# Side-chain edits in a nanobody designed against RecX

Target, the regulatory protein RecX: MKYTNFNKMLDKKIGKVYTYAEARVKIESYCVYQERSQQEVRDKLYKFNLSTQDVENLIAYLIEENFINELRFARAYVSGKFRIKKWGRRKIMQGLKLKGVPEPLIKKAFSEIIEEEYLDVLKELIDKKRTELGLKRDLKSKNKLYNYALSKGYESNLIFLALSNNELE

Starting nanobody: QVQLQESGGGLVQAGGSLRLSCAASGSTFRPYNMGWYRQAPGKQRELVAVIAGRRTGYADSVKGRFTISRDNAKNTVYLQMDSLRPEDTAVYYCNAVLGSDGDDQYWGQGTQVTVSS

In silico complex, binder last:
């Protein structure tokens, strides 16, 4: 069967309609490429113009076959954002909430962070920023560093500790 | 759920010492990042000392006079308060922050410290 220019125009305007089998092949590849949240998969499947029932059936299939796992996604997100972006837990929490991950799973995923490593990264972050800005040991400089660490998502009591600790100052 | 029990408050003369204790119970994991706050009449609650692992930090107003420490075997945090001054008079609160929860904080009922001149 030839695919006409008119049918191509309709596909672009309405979005291409995939069969269940075609959608399954494409969504499997999407999940293999990297860890995906359920919401990311749901959003992708709706772009295939599937019915809501077919979308939810495919999600159930992907969970059953272990292509997606919401806690596994959350753990990978926590580890990546902490180790690569140096984000604190509050910023990571916000990012995972935007991905539709339930808060209980986010809290469970924070076990990927070893507390001593978290404190070391916070110390390094503050030390690098202080050196970068040529900051002195005065109240104005402490406030700048405090606000910077807050913006990276670190908890205020731990920032207080890092700025007060003789190892950092 | 974590429960915190403070003890060791009381009346003391200026220049004296007190040791506050805070026992944590109701959780199967090690004590959270813990700290001491204080609130004097008509003032806002202020952070006095924090302990996380072996690391400690202090407010400038108490550095050199107060020492925070922890006994992990007893799940207890201490505040040794030396060279007490009348301005140290406050209700002292133990605080625990869950490392995994970010925003979950637990507070004790508070213990009164009164320093007479």

The site was largely helical. The nanobody's CDR2 lay against RecX's hydrophobic Leu119, Phe160 and Leu161 and acidic Glu116 and Asp120, while CDR3 faced RecX's basic Arg89, Arg90 and Lys107.

All structures and outcomes, whether gains, losses or ties, were computational predictions, not measurements. Each round edited the best nanobody so far, called the template. Numbering is sequential along each chain and follows no antibody scheme.

## Round 1: Arg54Gly, Gly102Pro, Asp103Asn

Arg54Gly, Gly102Pro and Asp103Asn were together favored by the calculation and entered the template. In CDR3, Gly102 had only grazed RecX, whereas proline nestled against its Arg89, Arg90, Phe110 and Glu155. Asn103 replaced a salt bridge to RecX Arg90 with a hydrogen bond, and CDR2 position 54 stayed peripheral. Proline's added surface and stiffness may have helped, but its effect was not isolated.

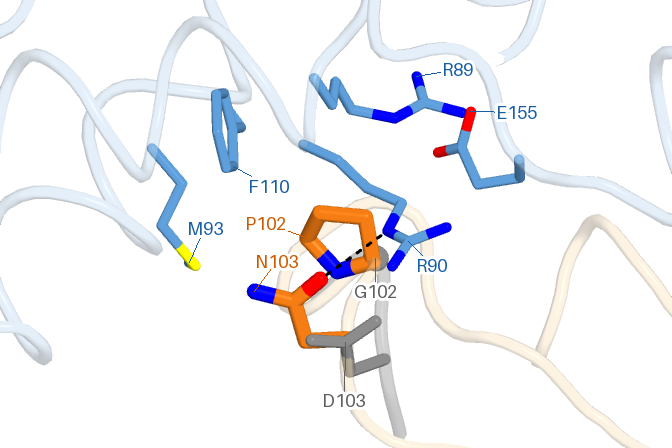
Gly102Pro and Asp103Asn near RecX Arg89, Arg90, Phe110 and Glu155, with old side chains gray, new ones orange and target residues blue. These views use one predicted model apiece and draw its polar contacts as dashes; the text goes by what most predictions agree on, which may be fewer bonds.

## Round 2: Asn103Trp

Asn103Trp made little difference, and the template was kept. Tryptophan gave up the hydrogen bond to RecX Arg90 and instead lay against that residue and neighboring Met93, apparently an even trade.

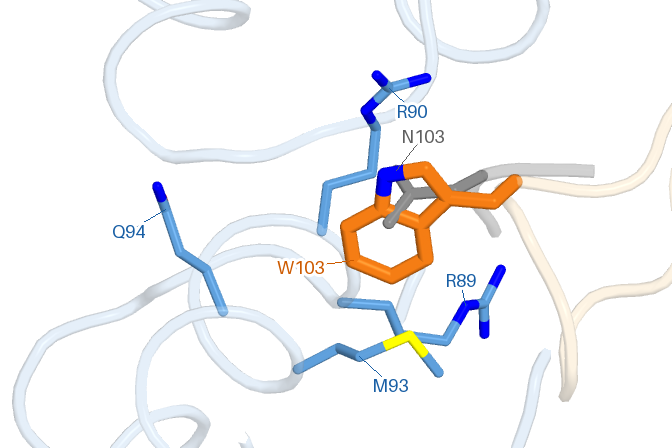
Asn103Trp near RecX Arg89, Arg90, Met93 and Gln94.

## Round 3: Asn103Leu

The calculation was largely indifferent to Asn103Leu, which was not adopted. Leucine also exchanged the hydrogen bond for packing against RecX Arg90 and Met93, suggesting that polar and nonpolar contacts served this position about equally.

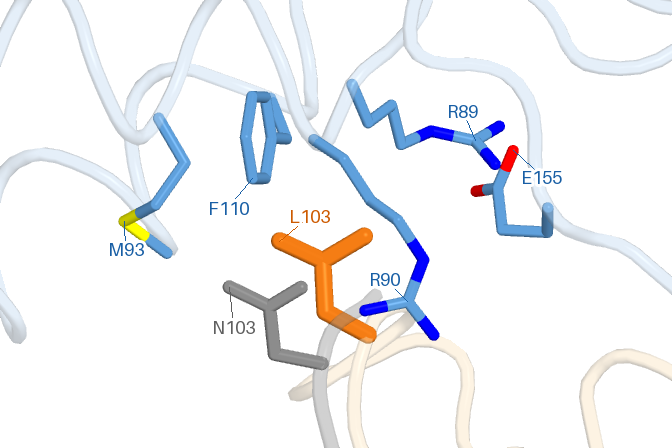
Asn103Leu near RecX Arg89, Arg90 and Met93.

## Round 4: Asn33Gln, Tyr58Leu, Pro102Phe

Asn33Gln, Tyr58Leu and Pro102Phe were disfavored as a set and dropped. Gln33 in CDR1 added a hydrogen bond to RecX Asn157, the Leu58 backbone bonded to RecX Ser164, and Phe102 kept proline's partners while reaching RecX Met93. These apparent gains did not explain the result.

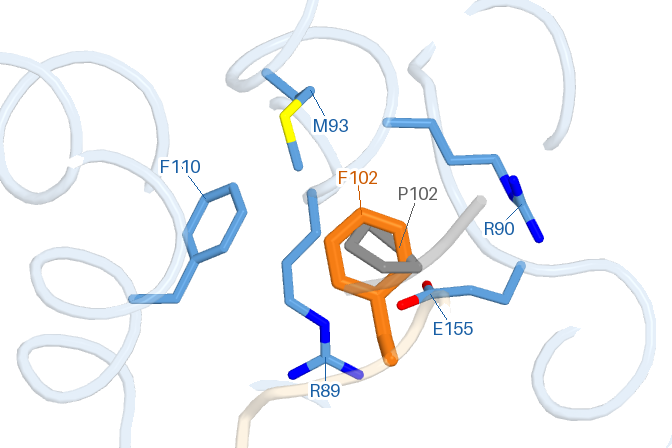
Pro102Phe among RecX Arg89, Arg90, Met93, Phe110 and Glu155.

## Round 5: Gly57Ser, Pro102Ala, Asn103Phe

Combining Gly57Ser, Pro102Ala and Asn103Phe was strongly disfavored, so the template stood. The variant could not be placed reliably, leaving its contacts unknown. It lacked the well-packed proline ring and the amide that had bonded to RecX Arg90, and it added a side chain where Gly57 had skimmed RecX Phe160 and Leu161.

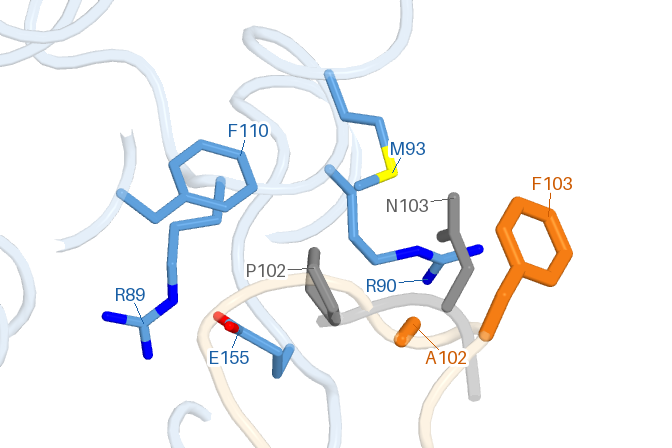
Pro102Ala and Asn103Phe, overlaid on the template's pose, near RecX Arg89, Arg90 and Met93.

## Round 6: Asp101His

Asp101His was favored by the calculation and carried forward. The CDR3 aspartate had formed a salt bridge with RecX Lys107 but sat close to the like charge of RecX Glu103. Histidine, probably mostly uncharged, still rested against the lysine, so relief of repulsion plausibly outweighed the lost bridge. New contacts from nanobody Tyr32 to RecX Glu116 and from nanobody Ser100 to RecX Lys107 may also have contributed.

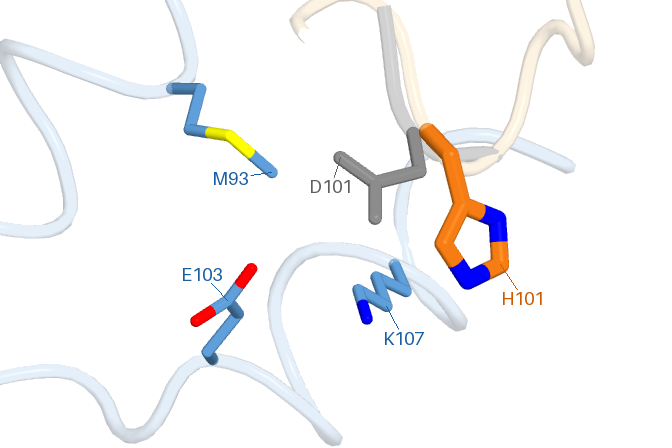
Asp101His beside RecX Met93, Glu103 and Lys107.

## Round 7: Asn33His, Pro102Val

Asn33His with Pro102Val was strongly disfavored and discarded. His33 added contact with RecX Asn157, but Val102 lost proline's contacts with RecX Met93 and Phe110. Elsewhere, nanobody Tyr32 and Val50 lost contacts while Ser100 and His101 gained some. Poorer hydrophobic packing at position 102 was one possible cause.

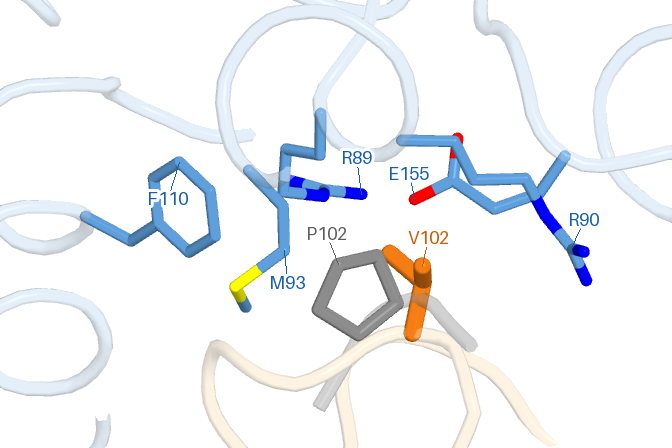
Pro102Val among RecX Arg89, Arg90, Met93, Phe110 and Glu155.

## Round 8: Val50Ile, Ser100Thr, Pro102Ala

Val50Ile, Ser100Thr and Pro102Ala were jointly disfavored, leaving the template unchanged. Ile50 in CDR2 met the same RecX residues as valine, and Thr100 shifted from RecX Lys107 to Arg89 and Phe110. Ala102 made no lasting contact, and the adjacent Asn103 lost its hydrogen bond. Those losses may have outweighed a new salt bridge between framework Asp60 and RecX Lys142.

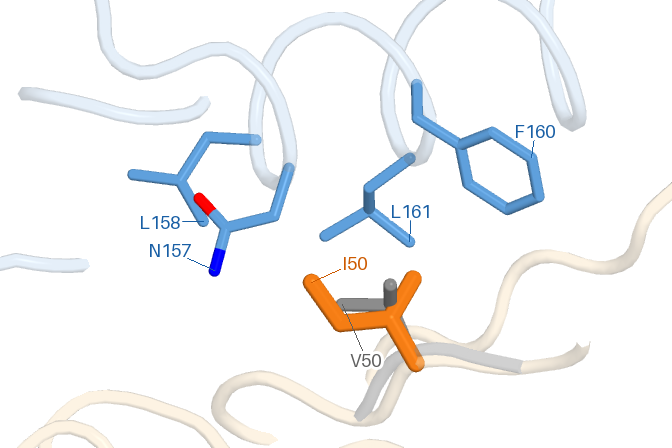
Val50Ile beside RecX Asn157, Leu158, Phe160 and Leu161.

## Round 9: Pro31Leu, Gly99Gln

The pair Pro31Leu and Gly99Gln was favored and joined the template. Gln99 in CDR3 kept the backbone hydrogen bond to RecX Arg89 and extended a side chain onto RecX Glu115, which also gained a hydrogen bond from nanobody Asn33. Nanobody Ala59 and Asp60 engaged RecX Phe160 and Lys142, respectively, while nanobody Tyr32 lost contacts. Neither residue at CDR1 position 31 touched the target consistently, making glutamine the likelier contributor, although an indirect effect of leucine remained possible.

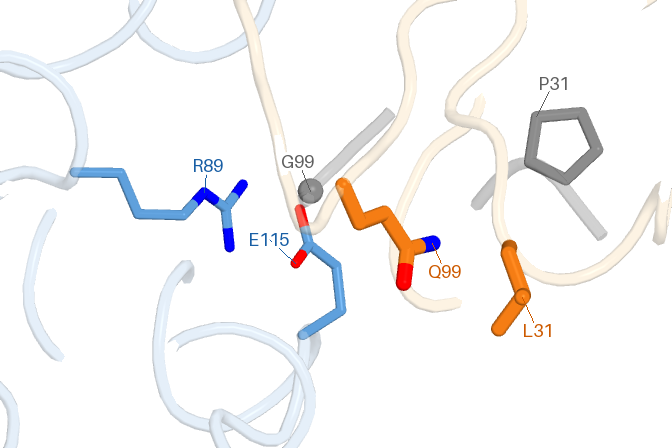
Gly99Gln and Pro31Leu with RecX Arg89 and Glu115.

## Round 10: Asn33Arg, Asn103Leu, Asp104Asn

Asn33Arg, Asn103Leu and Asp104Asn were heavily disfavored by the calculation and not retained. No dependable model of the complex emerged. Asn103Leu had been neutral on an earlier template, which cast suspicion on its companions: bulky arginine replaced a hydrogen-bond partner of RecX Glu115, and Asn104 lacked the charge for aspartate's salt bridge to RecX Lys107.

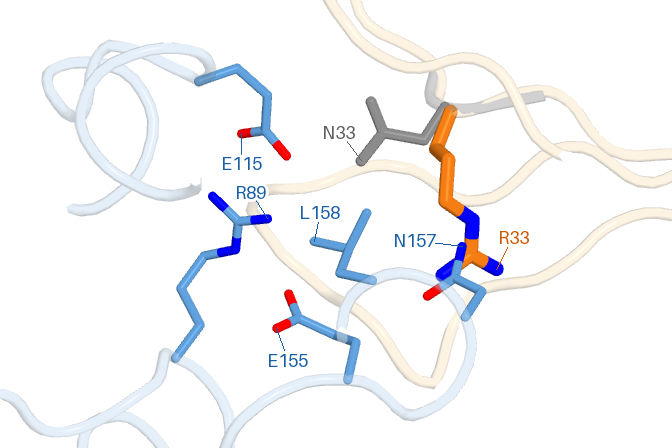
Asn33Arg, overlaid on the template's pose, near RecX Arg89, Glu115 and Leu158.

## Round 11: Ala52Leu, Arg55Met, Ser100Lys

The variant carrying Ala52Leu, Arg55Met and Ser100Lys was disfavored by a wide margin and set aside. Arg55 in CDR2 had formed salt bridges with RecX Glu116 and Asp120 while lying against Leu119 and Leu161; methionine kept only the Leu161 contact. Leu52 gained packing and Lys100 bonded to the target backbone, but nanobody Asn33 and Gln99 lost hydrogen bonds. The missing salt bridges were a plausible cause, though not tested separately.

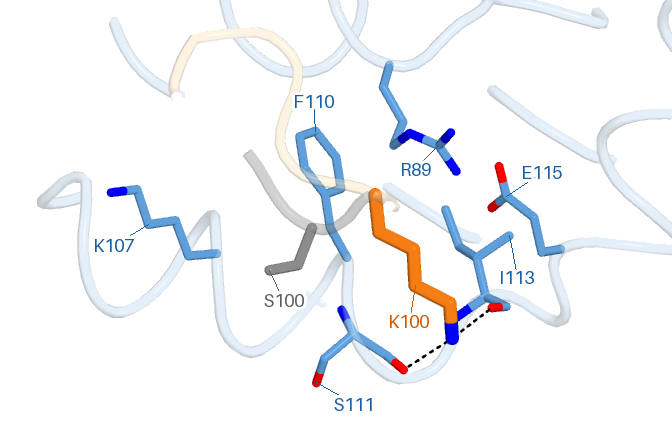
Ser100Lys near RecX Arg89, Ser111, Ile113 and Glu115.

## Round 12: Gln99Asn, Pro102Leu

Gln99Asn and Pro102Leu were disfavored, and the template remained. Asn99 preserved glutamine's contacts. Leu102 retained only RecX Met93, losing the packing against Arg89, Arg90 and Glu155 and a backbone hydrogen bond to Arg90. This pointed to the proline replacement as the likelier liability.

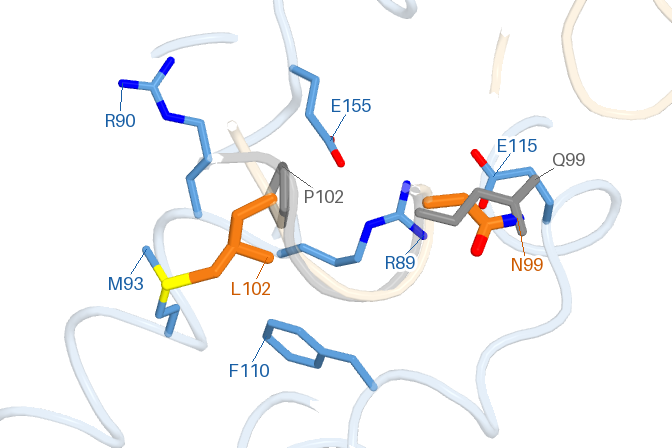
Pro102Leu and Gln99Asn with RecX Arg89, Arg90, Met93, Glu115 and Glu155.

## Round 13: Gly57Thr, Ala59Trp

Gly57Thr plus Ala59Trp, both in CDR2, was disfavored and not kept. Thr57 settled against RecX Phe160 and Leu161 and bonded to Ser164, while Trp59 reached only RecX Phe160, as alanine had. Nanobody Leu47, Val50 and Thr56 each lost an interaction, suggesting that the added bulk disturbed the surrounding fit.

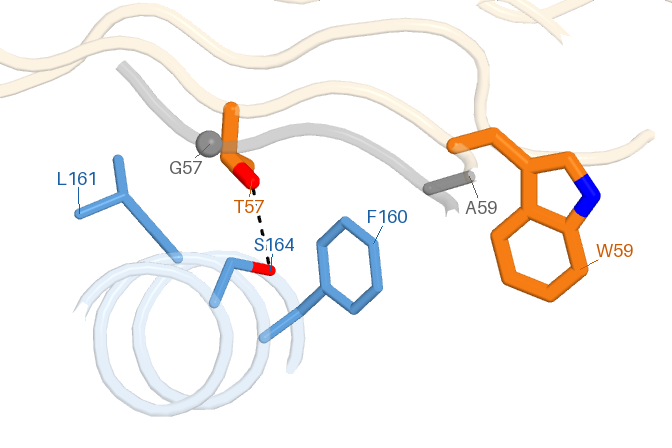
Gly57Thr and Ala59Trp beside RecX Phe160, Leu161 and Ser164.

## Round 14: Ser100Gly

On its own, Ser100Gly was disfavored by the calculation, so serine stayed. It had rested against RecX Phe110 and Ser111, whereas glycine merely brushed RecX Arg89 and Phe110. Lost packing, a more flexible CDR3 or both could account for the cost.

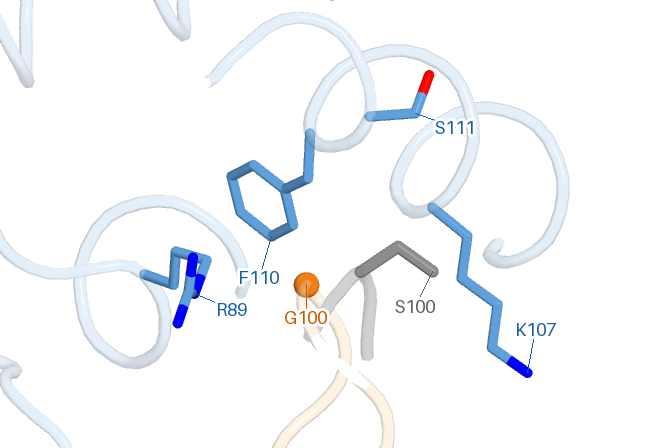
Ser100Gly near RecX Arg89, Lys107, Phe110 and Ser111.

## Round 15: Gly53His, Ala59Ile, His101Trp

Together, Gly53His, Ala59Ile and His101Trp were disfavored and left out of the template. His53 met RecX Glu116, Ile59 stayed on RecX Phe160, and Trp101 spread onto RecX Lys97, Ile106 and Phe110. However, histidine's hydrogen bond to RecX Glu103 disappeared, as did the packing of nanobody Ser100. The larger ring may have displaced its neighbor.

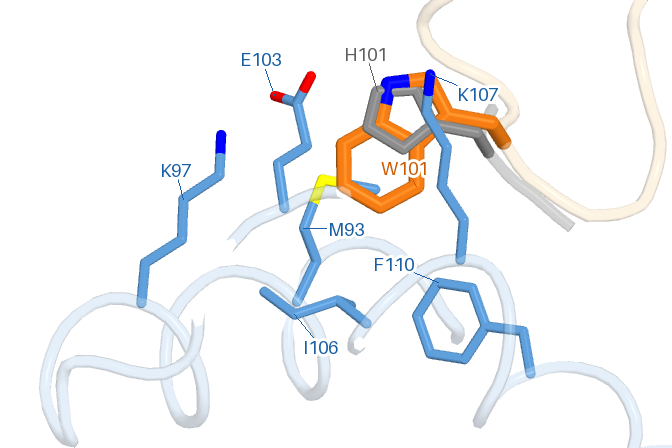
His101Trp among RecX Met93, Lys97, Glu103, Ile106, Lys107 and Phe110.

## Round 16: Ala52Tyr, Ala59Trp, Asn103Ile

Ala52Tyr, Ala59Trp and Asn103Ile were strongly disfavored and not adopted. The variant's placement was too uncertain to assign contacts. Because position 103 had tolerated nonpolar residues, a tentative explanation was crowding by aromatic rings where the CDR2 alanines had faced RecX Leu158, Phe160 and Leu161.

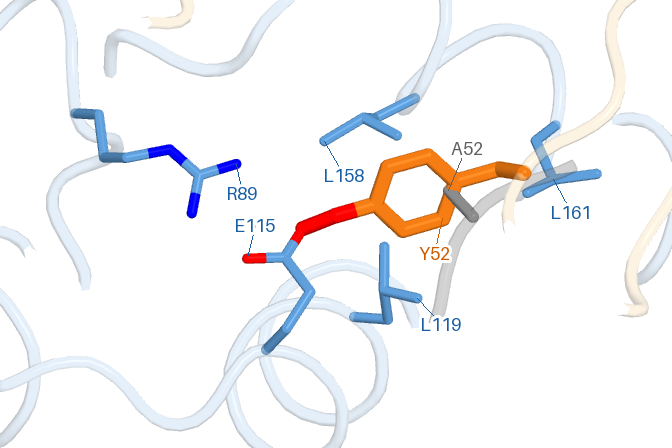
Ala52Tyr, overlaid on the template's pose, near RecX Leu119, Leu158 and Leu161.

## Combined edits: Pro31Leu, Arg54Gly, Gly99Gln, Asp101His, Gly102Pro, Asp103Asn

The best design was the round 9 template, which included the edits of rounds 1 and 6. The calculation strongly favored it over the starting nanobody and predicted its interface with confidence.

Final nanobody: QVQLQESGGGLVQAGGSLRLSCAASGSTFRLYNMGWYRQAPGKQRELVAVIAGGRTGYADSVKGRFTISRDNAKNTVYLQMDSLRPEDTAVYYCNAVLQSHPNDQYWGQGTQVTVSS

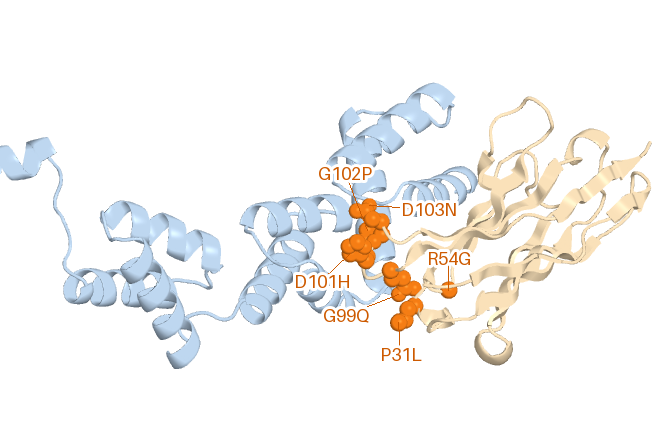
The final complex, with RecX pale blue, the nanobody pale orange and side chains differing from the start as orange spheres.

Against RecX's basic patch, the predictions favored a close-fitting CDR3 with proline at 102. Every variant replacing it was disfavored, although none changed it alone. Single edits supported histidine over aspartate at 101, near RecX Glu103, and serine over glycine at 100, while nanobody position 103 accepted asparagine, leucine or tryptophan. The preferred loop also placed Gln99 on RecX Glu115 and paired Asp104 with RecX Lys107.

Elsewhere, the predictions favored designs keeping nanobody Asn33 as a small polar residue, Arg55 as the positive partner of RecX Glu116 and Asp120, and nanobody Leu47, Val50 and Ala59 as hydrophobic cover for RecX Phe160. On the evidence of combined edits, they argued against removing the charges at 55 and 104 or enlarging positions 33, 52, 57 and 59, even when a larger side chain made new contacts.